Researcher: The target is a PadR family transcriptional regulator from Bacillota: MDGHDARKPNAPCVQGRMAKFMEPCLLLLLRGQRSHGYELMERLGDLGFEGTSSDMATLYRTLRQLEDDGMVLSEWEEGSQGPKKRVYELTEDGLILLENWALVIKENRDRLARFLVKYEQ

The starting nanobody, numbered sequentially along its chain, is: QVQLQESGGGLVQAGGSLRLSCAASGSSVFMLKSGWYRQAPGKQRELLASISLAGRTEYADSVKDRFTISRDNAKNTVYLQINSLKPEDTAVYYCNSGIYRIFSPSKKYWGQGTQVTVSS

Here is the predicted structure of the unmutated complex.
């Protein structure tokens, strides 16, 4: 199993939230590729992320927080006809945040692996 | 629990230097864009310098040739080197930083402040 979907009895209590991997996945999906919000939701689904019926609201809230912190930036799509859509991309700060996420994720993967070794003894 | 703690303040003679530090504590936290501010009695808090996660800096005109902001991301610490100090630099110096905690929305935190007193 990809570690992104792993669930532990204590993980929701520590964060106070259930299965919140959207943020690091958004950073990863934006690395080297600009995307609209709806495209990001589809690509999250392709990675196996399933959310509640309010996932679009959570996605846009997350993108806004990331933009407020300087991790992503957005602009209106140029030359578009009809309703304009926002395009998002990763900043230099965002790339560094993603790298830090990767280090933390690796650390947690190793911790879970040690747990399973003991469990299987 | 997340905290910001300033250190390095104190009493110094005019023309002297101090290095202020601001460290974030807590498990799985990262300091984001950070800034140093100061507030003298009866005055409004003013921004002196800021630094992005990637290291891009900005300075207030009043201090840009005397103060240097820097960061060490591995230590979750931001520094302010304050040189050629003048009596008018006397103030409480505050650190402000966005702090990202894994699986939680980021929040902005203020430190408690460190006093800098410059004597003539």
């Amino acid at each position: 199993m990809d570690g992104h979907d792993a669930r532990k009895p204590n993980a929701p209590c520590v964060q106070g939230r259930m299965a919140k991997f959207m943020e690091p996945c958004l950073l990863l999906l934006l690395r080297g590729q600009r995307s609209h919000g709806y495209e990001l939701m589809e690509r999250l689904g392709d990675l196996g992320f399933e959310g509640t019926s309010s996932d679009m609201a959570t996605l846009y809230r997350t993108l806004r927080q990331l933009e407020d912190d300087g991790m992503v930036l957005s602009e209106w799509e140029e030359g578009s006809q009809g309703p304009k859509k926002r395009v998002y991309e990763l900043t230099e700060d965002g790339l560094i945040l993603l790298e830090n996420w990767a280090l933390v994720i690796k650390e947690n993967r190793d911790r879970l692996a040690r747990f399973l070794v003991k469990y299987e003894q | 629990q997340v905290q910001l703690q300033e250190s390095g303040g104190g009493l110094v003679q005019a023309g002297g230097s101090l290095r202020l530090s601001c460290a974030a504590s807590g498990s799985s936290v990262f300091m984001l864009k950070s800034g140093w501010y100061r507030q003298a009695p009866g005055k409004q808090r003013e921004l002196l310098a800021s630094i992005s996660l990637a290291g891009r800096t900005e300075y207030a005109d009043s201090v840009k040739d005397r103060f240097t902001i820097s960061r060490d991301n591995a230590k979750n610490t931001v520094y302010l080197q304050i040189n050629s100090l003048k009596p008018e630099d006397t103030a409480v110096y505050y650190c402000n930083s966005g702090i990202y905690r894994i699986f939680s929305p980021s929040k902005k935190y203020w430190g408690q402040g460190t006093q800098v007193t410059v004597s003539s």

Modeller: All structures and binding outcomes here are computed predictions, not measurements.

Researcher: The first round changes binder Leu53 to His in CDR2. The leucine rests against target Met71, Asp93, Ile96 and Leu97, and its backbone hydrogen-bonds to Asp93. Is the variant a stronger or weaker binder?

Modeller: Weaker, by prediction, so the starting design remains the current lead. No reliable pose emerges, but histidine may be too polar for this largely greasy patch.

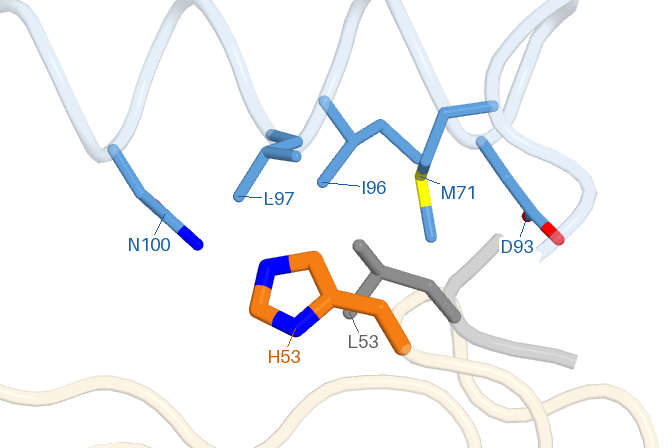
Binder Leu53 (gray) to His (orange), with target Met71, Asp93, Ile96 and Leu97 in blue. The close-ups each come from a single predicted structure, whose polar contacts are dashed; the text counts only contacts that most of the models share.

Researcher: Does Leu53 to Tyr, facing the same patch, leave binding intact?

Modeller: No, it impairs predicted binding and is dropped. Its placement is uncertain; a bulky ring tipped with a hydroxyl may fit poorly here.

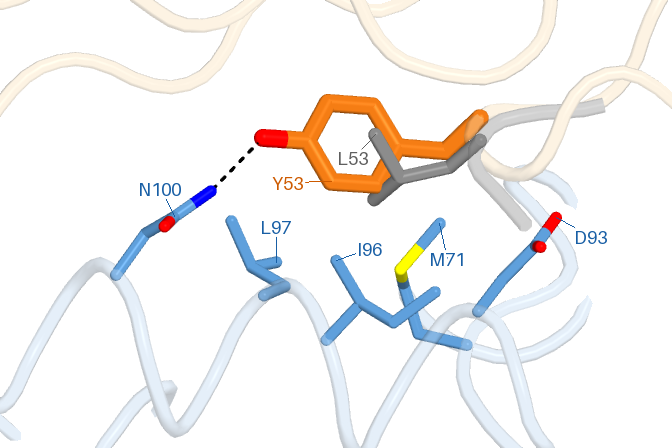
Leu53 to Tyr, beside target Met71, Asp93, Ile96 and Leu97.

Researcher: In CDR3, binder Ile102 touches target Trp101 and Val104. Is Ile102 to Phe likely to hurt the interaction?

Modeller: No, it is predicted to help, and it joins the current lead. Phenylalanine keeps those partners and adds target Asn100, while binder Phe103 reaches target Val104. The broader ring plausibly covers this helix better in this design.

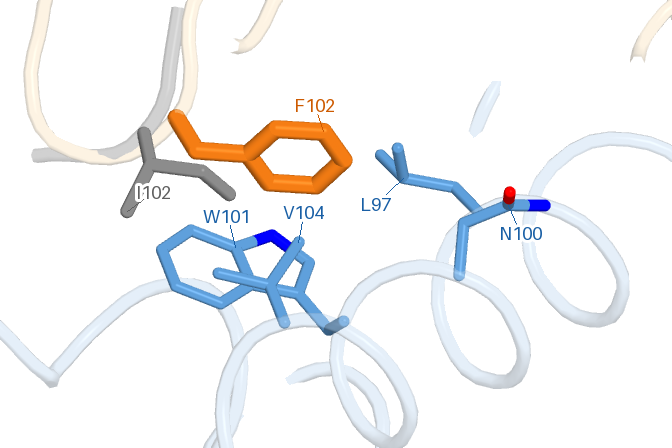
Ile102 to Phe, beside target Asn100, Trp101 and Val104.

Researcher: Binder Leu32, in CDR1, lies against target Asp69. Could Leu32 to Pro cost some grip?

Modeller: Yes, the modelled grip loosens greatly, so leucine stays. There is no dependable pose to inspect. Proline lacks a backbone amide hydrogen and restricts the chain, which might distort this loop.

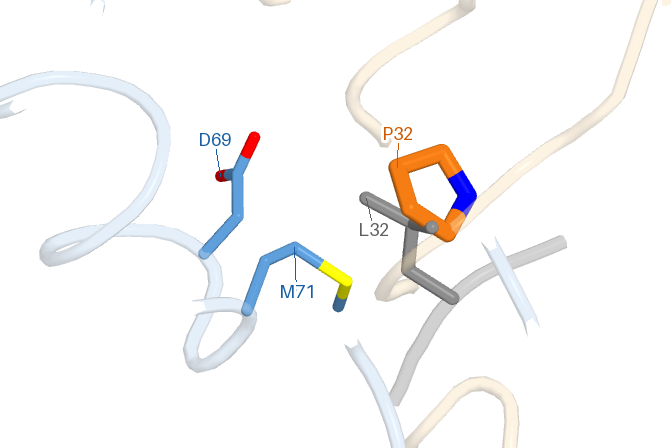
Leu32 to Pro, beside target Asp69 and Met71.

Researcher: Binder Leu53 now touches target Met71, Asp93 and Ile96, keeping its backbone bond. Tell me plainly whether Leu53 to Asn helps or harms.

Modeller: It harms predicted binding and is set aside, with no trustworthy pose. Asparagine is close to leucine in size, which suggests that polarity is a problem here even without extra bulk.

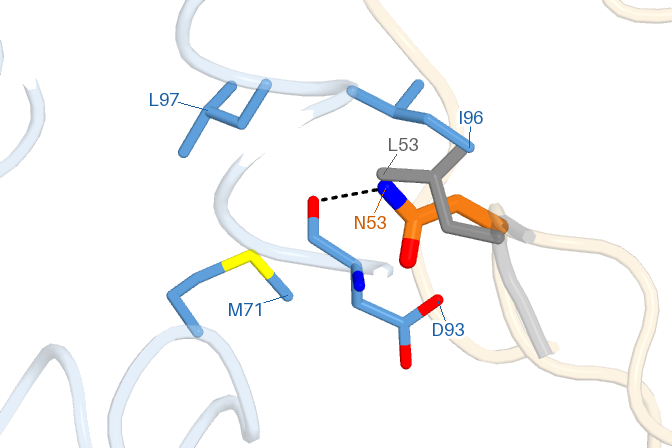
Leu53 to Asn, beside target Met71, Asp93, Ile96 and Leu97.

Researcher: Binder Ala54, in CDR2, touches target Glu92 and hydrogen-bonds through its backbone to target Asp93. Is the Ala54 to Ser variant stronger or weaker than the current lead?

Modeller: Neither, it is predicted to be about on par, so alanine stays. Serine keeps those contacts and adds a hydrogen bond to Asp93, which may only repay the cost of shedding water.

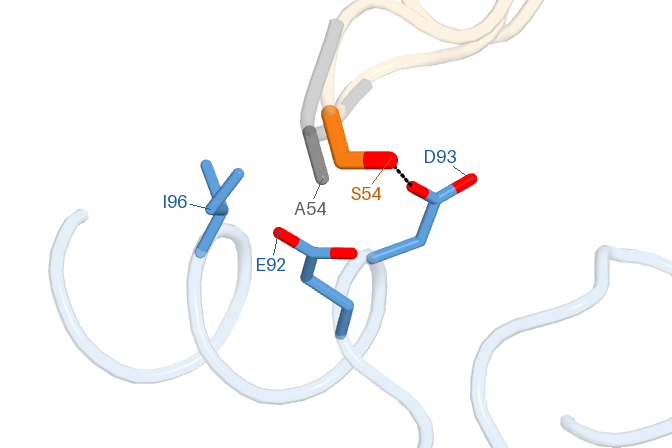
Ala54 to Ser, beside target Glu92 and Asp93.

Researcher: Does Ala54 to Lys, next to those same acidic residues, leave binding intact?

Modeller: No, computed binding suffers, and alanine is retained. The pose is unresolved. Lysine's charge looks complementary, but since alanine and serine both fit, the position probably needs something small.

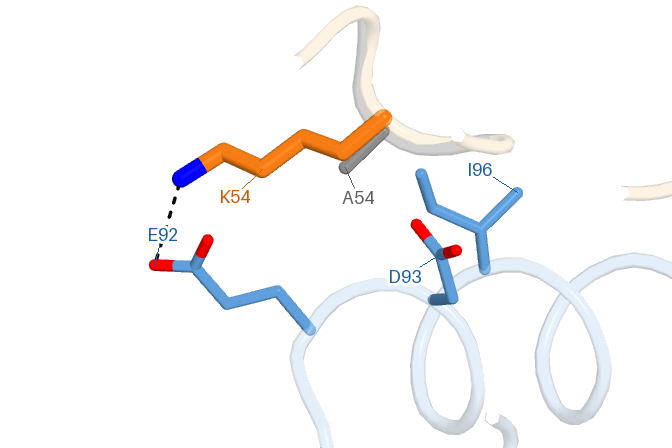
Ala54 to Lys, beside target Glu92, Asp93 and Ile96.

Researcher: Binder Tyr100, in CDR3, sits against target Glu23, Leu97 and Trp101, hydrogen-bonding to Glu23 and Trp101. Is Tyr100 to Ile likely to hurt?

Modeller: Yes, it is expected to hurt, so the current lead stands. No convincing pose appears. Isoleucine's side chain cannot form those hydrogen bonds, and may leave the glutamate without a partner.

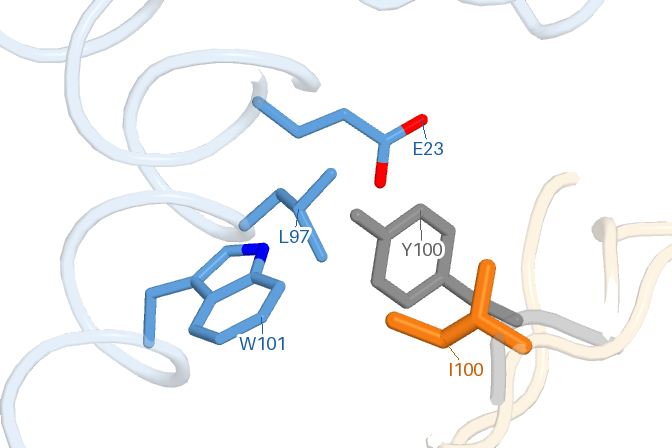
Tyr100 to Ile, overlaid on the earlier design's pose, with target Glu23, Leu97 and Trp101.

Researcher: Back at binder Leu53, against target Met71, Asp93 and Ile96, could Leu53 to Pro cost some grip?

Modeller: No, the predicted grip tightens, and this becomes the current lead. Proline touches only Asp93 and loses the backbone hydrogen bond, while binder Leu32 gains target Met71. Those contacts hardly explain the gain. Perhaps the compact, nonpolar ring holds CDR2 in a favorable shape.

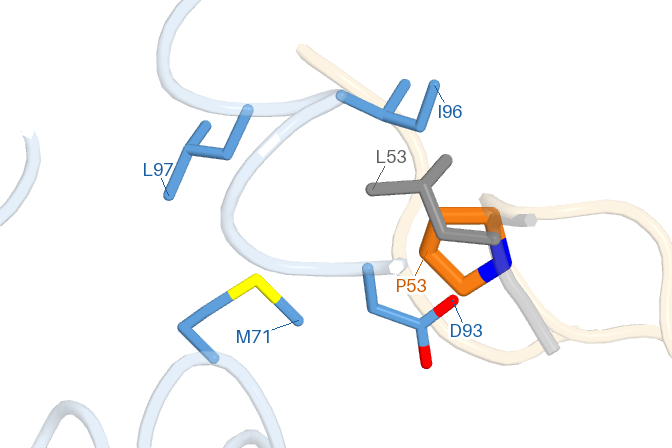
Leu53 to Pro, beside target Met71, Asp93 and Ile96.

Researcher: This round pairs Ser28 to Gln in CDR1 with Tyr100 to Lys. The serine has no consistent target contact; the tyrosine engages target Glu23, Leu97 and Trp101. Tell me plainly whether the pair helps or harms.

Modeller: It helps predicted binding, and both substitutions carry forward. Gln28 reaches target Val104, while Lys100 forms a salt bridge with Glu23 and lies against Trp101. Binder Pro53 gains target Ile96 and binder Phe103 gains target Lys20, though binder Phe30 and Leu32 lose target Leu97 and Met71, respectively. Charge pairing and glutamine's longer reach could each contribute, so neither substitution can take the credit alone.

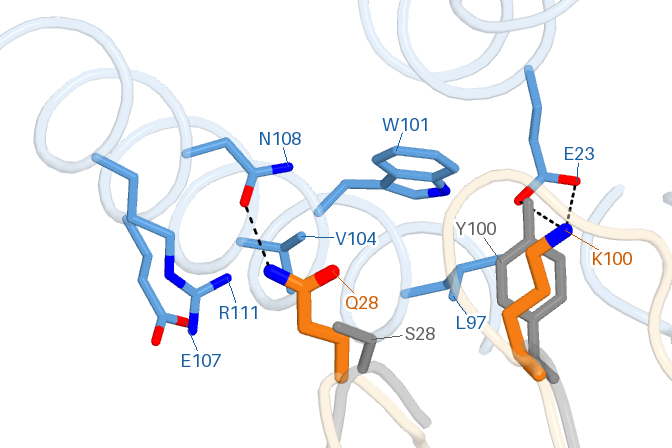
Ser28 to Gln and Tyr100 to Lys, with target Glu23, Trp101, Val104 and Asn108.

Researcher: Lys100 to Leu replaces that partner of target Glu23 and Trp101. Is the variant stronger or weaker?

Modeller: Much weaker in the prediction, so lysine stays. The binder has no clear placement, but leucine cannot form the salt bridge, a likely reason for the loss.

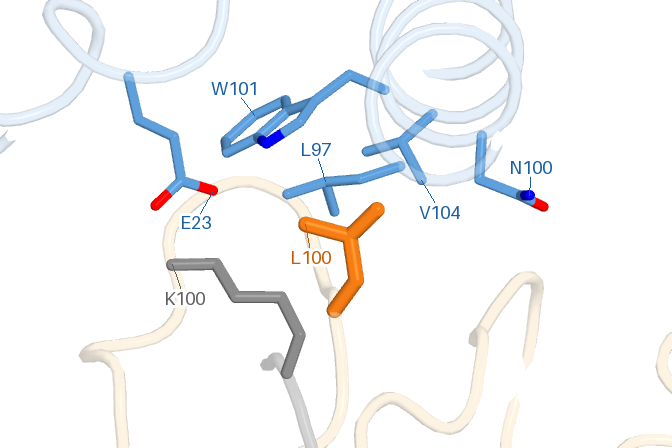
Lys100 to Leu, beside target Glu23, Leu97 and Trp101.

Researcher: Binder Phe102 now touches target Leu97, Asn100, Trp101 and Val104. Does reverting Phe102 to Ile leave binding intact?

Modeller: Yes, predicted binding is essentially untouched, and the current lead keeps phenylalanine. Isoleucine meets target Pro24, Trp101 and Ile105. Binder Phe103 loses Trp101, but binder Phe30 picks up target Leu97 and Trp101, and binder Leu32 regains target Met71. Such compensation may explain why phenylalanine's earlier advantage disappears in this background.

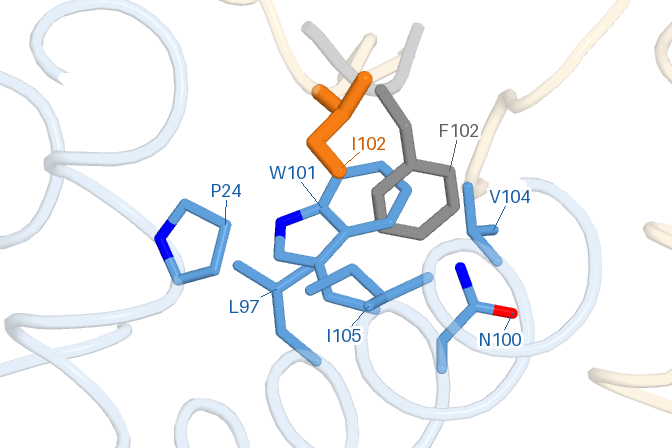
Phe102 to Ile, beside target Pro24, Trp101, Val104 and Ile105.

Researcher: On that same surface, is Phe102 to Trp likely to hurt?

Modeller: No, the modelled interaction stays about the same, and phenylalanine again remains. Tryptophan spreads over target Phe21, Pro24, Trp101, Val104 and Ile105. Among other shifts, binder Lys100 gains a salt bridge to target Asp69, while binder Phe103 loses target Trp101. This nonpolar surface now seems to accept hydrophobic side chains of several sizes.

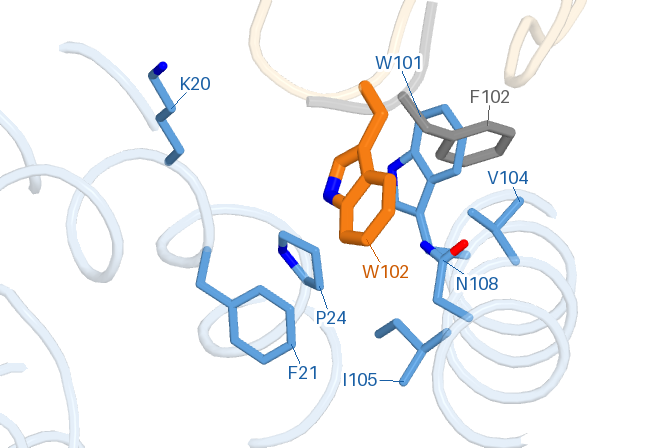
Phe102 to Trp, beside target Phe21, Pro24, Trp101, Val104 and Ile105.

Researcher: Binder Phe103, also in CDR3, contacts target Lys20, Phe21, Trp101 and Val104. Could Phe103 to Gly cost some grip?

Modeller: No, the computed grip tightens, and glycine enters the current lead. It only grazes Lys20, and binder Phe102 loses target Leu97 and Asn100. However, binder Phe30 gains Leu97, binder Leu32 gains target Met71, and binder Lys100 adds a salt bridge to target Asp69. The tryptophan variant shows those gains too without improving, so they are an incomplete explanation. Glycine may let the loop settle with less strain.

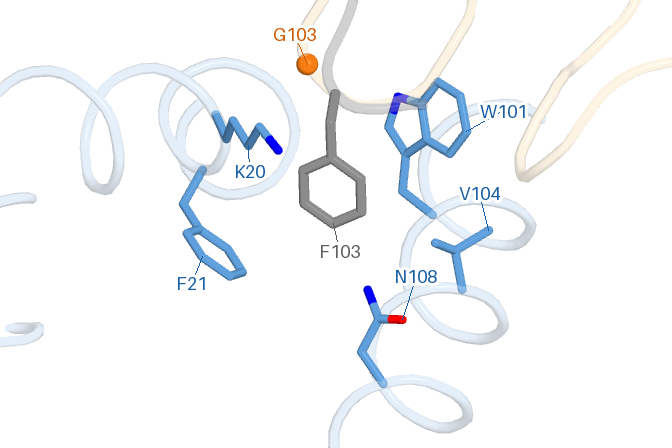
Phe103 to Gly, beside target Lys20, Phe21, Trp101 and Val104.

Researcher: Binder Pro53 rests on target Asp93 and Ile96. Tell me plainly whether Pro53 to Ala helps or harms.

Modeller: Neither, really, according to the prediction, so proline stays. Alanine touches only Asp93. That it does about as well suggests that being small and nonpolar matters more here than proline's rigidity.

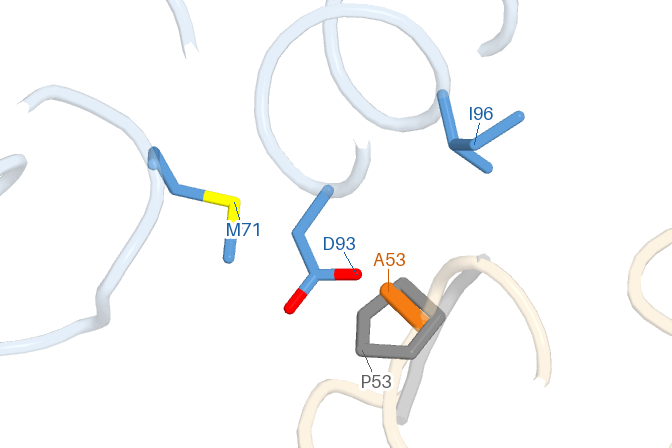
Pro53 to Ala, beside target Met71, Asp93 and Ile96.

Researcher: Binder Lys100 now forms salt bridges with target Glu23 and Asp69 and lies along target Leu97 and Trp101. Is the Lys100 to Met variant stronger or weaker?

Modeller: Far weaker, as modelled, and it is discarded. Methionine touches target Leu97, Asn100 and Trp101, but the salt bridges vanish. Contacts shift elsewhere too: binder Gln28 gains a hydrogen bond to target Glu107, while binder Arg56 loses its salt bridge to target Glu92. Methionine is long and flexible like lysine, so the missing charge is the likeliest cause.

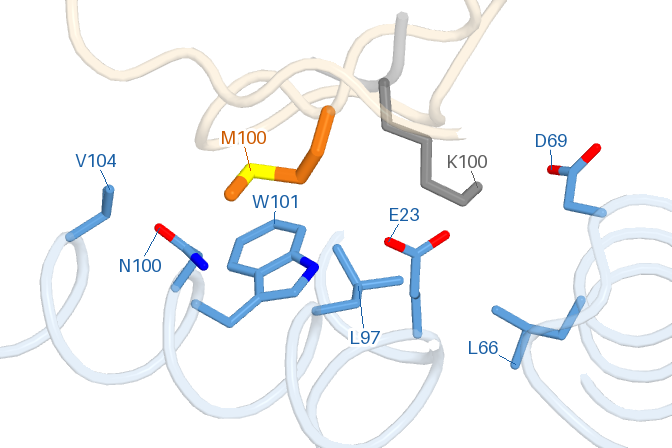
Lys100 to Met, beside target Glu23, Asp69, Leu97, Asn100 and Trp101.

Researcher: With Gly103 in place and the lysine pairing with target Glu23 and Asp69, does Lys100 to Leu leave binding intact?

Modeller: No, it severely impairs predicted binding in this background too, and lysine is kept. No credible pose emerges; presumably leucine leaves those acidic groups unpaired.

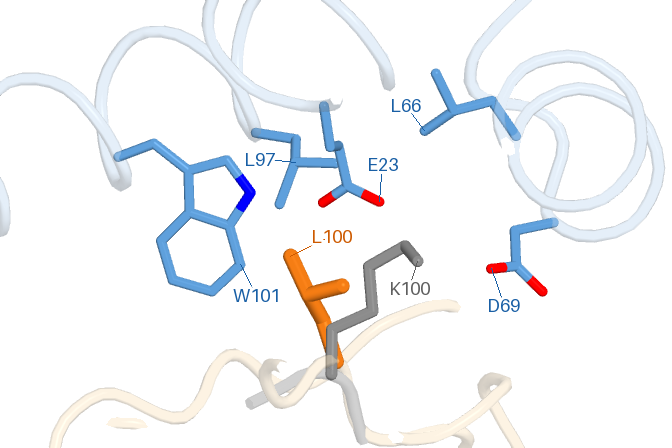
Lys100 to Leu, overlaid on the earlier design's pose, with target Glu23, Asp69, Leu97 and Trp101.

Researcher: Which design comes out best overall?

Modeller: The one combining Ser28 to Gln, Leu53 to Pro, Tyr100 to Lys, Ile102 to Phe and Phe103 to Gly. It has a confidently modelled interface and is predicted to bind far better than the starting nanobody.

Its sequence is: QVQLQESGGGLVQAGGSLRLSCAASGSQVFMLKSGWYRQAPGKQRELLASISPAGRTEYADSVKDRFTISRDNAKNTVYLQINSLKPEDTAVYYCNSGIKRFGSPSKKYWGQGTQVTVSS

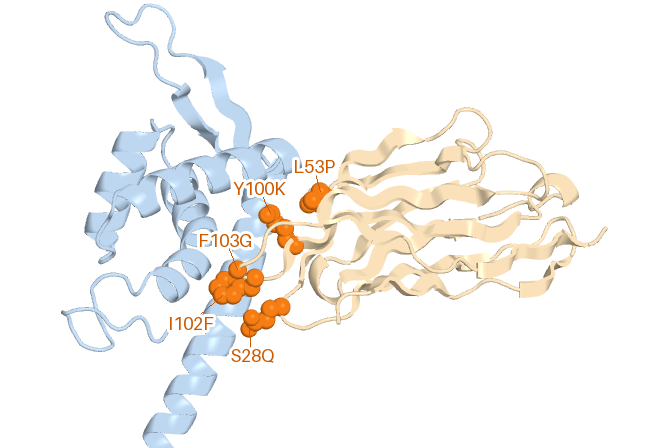
The whole final complex, with the target pale blue, the binder pale orange and the side chains that differ from the start as orange spheres.

Researcher: What does this target want from a binder?

Modeller: The predictions most clearly favor a polar partner for target Glu23 at binder position 100. Lysine supplies it, also pairs with target Asp69, and lays its hydrocarbon stem along target Leu97 and Trp101. At binder position 102 they favor a hydrophobic side chain against the surface around target Trp101, with phenylalanine ahead of isoleucine in one background and level with isoleucine and tryptophan in another. Next door at 103, glycine is preferred to phenylalanine despite touching less.

In CDR2 they favor compact residues: proline or alanine at 53, and alanine or serine at 54. Around these, binder Ser52 hydrogen-bonds to target Asp93, and binder Arg56 pairs with target Glu92 and Asp93. In CDR1, Gln28 hydrogen-bonds to target Asn108, Phe30 covers the target helix around Leu97, and Leu32 meets target Asp69 and Met71. Binder Pro105 and Ser106 reach target Gln65 and Asp69, respectively. Most of these supporting positions are not tested individually.

The predictions argue against isoleucine, leucine or methionine at binder position 100, histidine, tyrosine or asparagine at 53, lysine at 54, and proline at 32.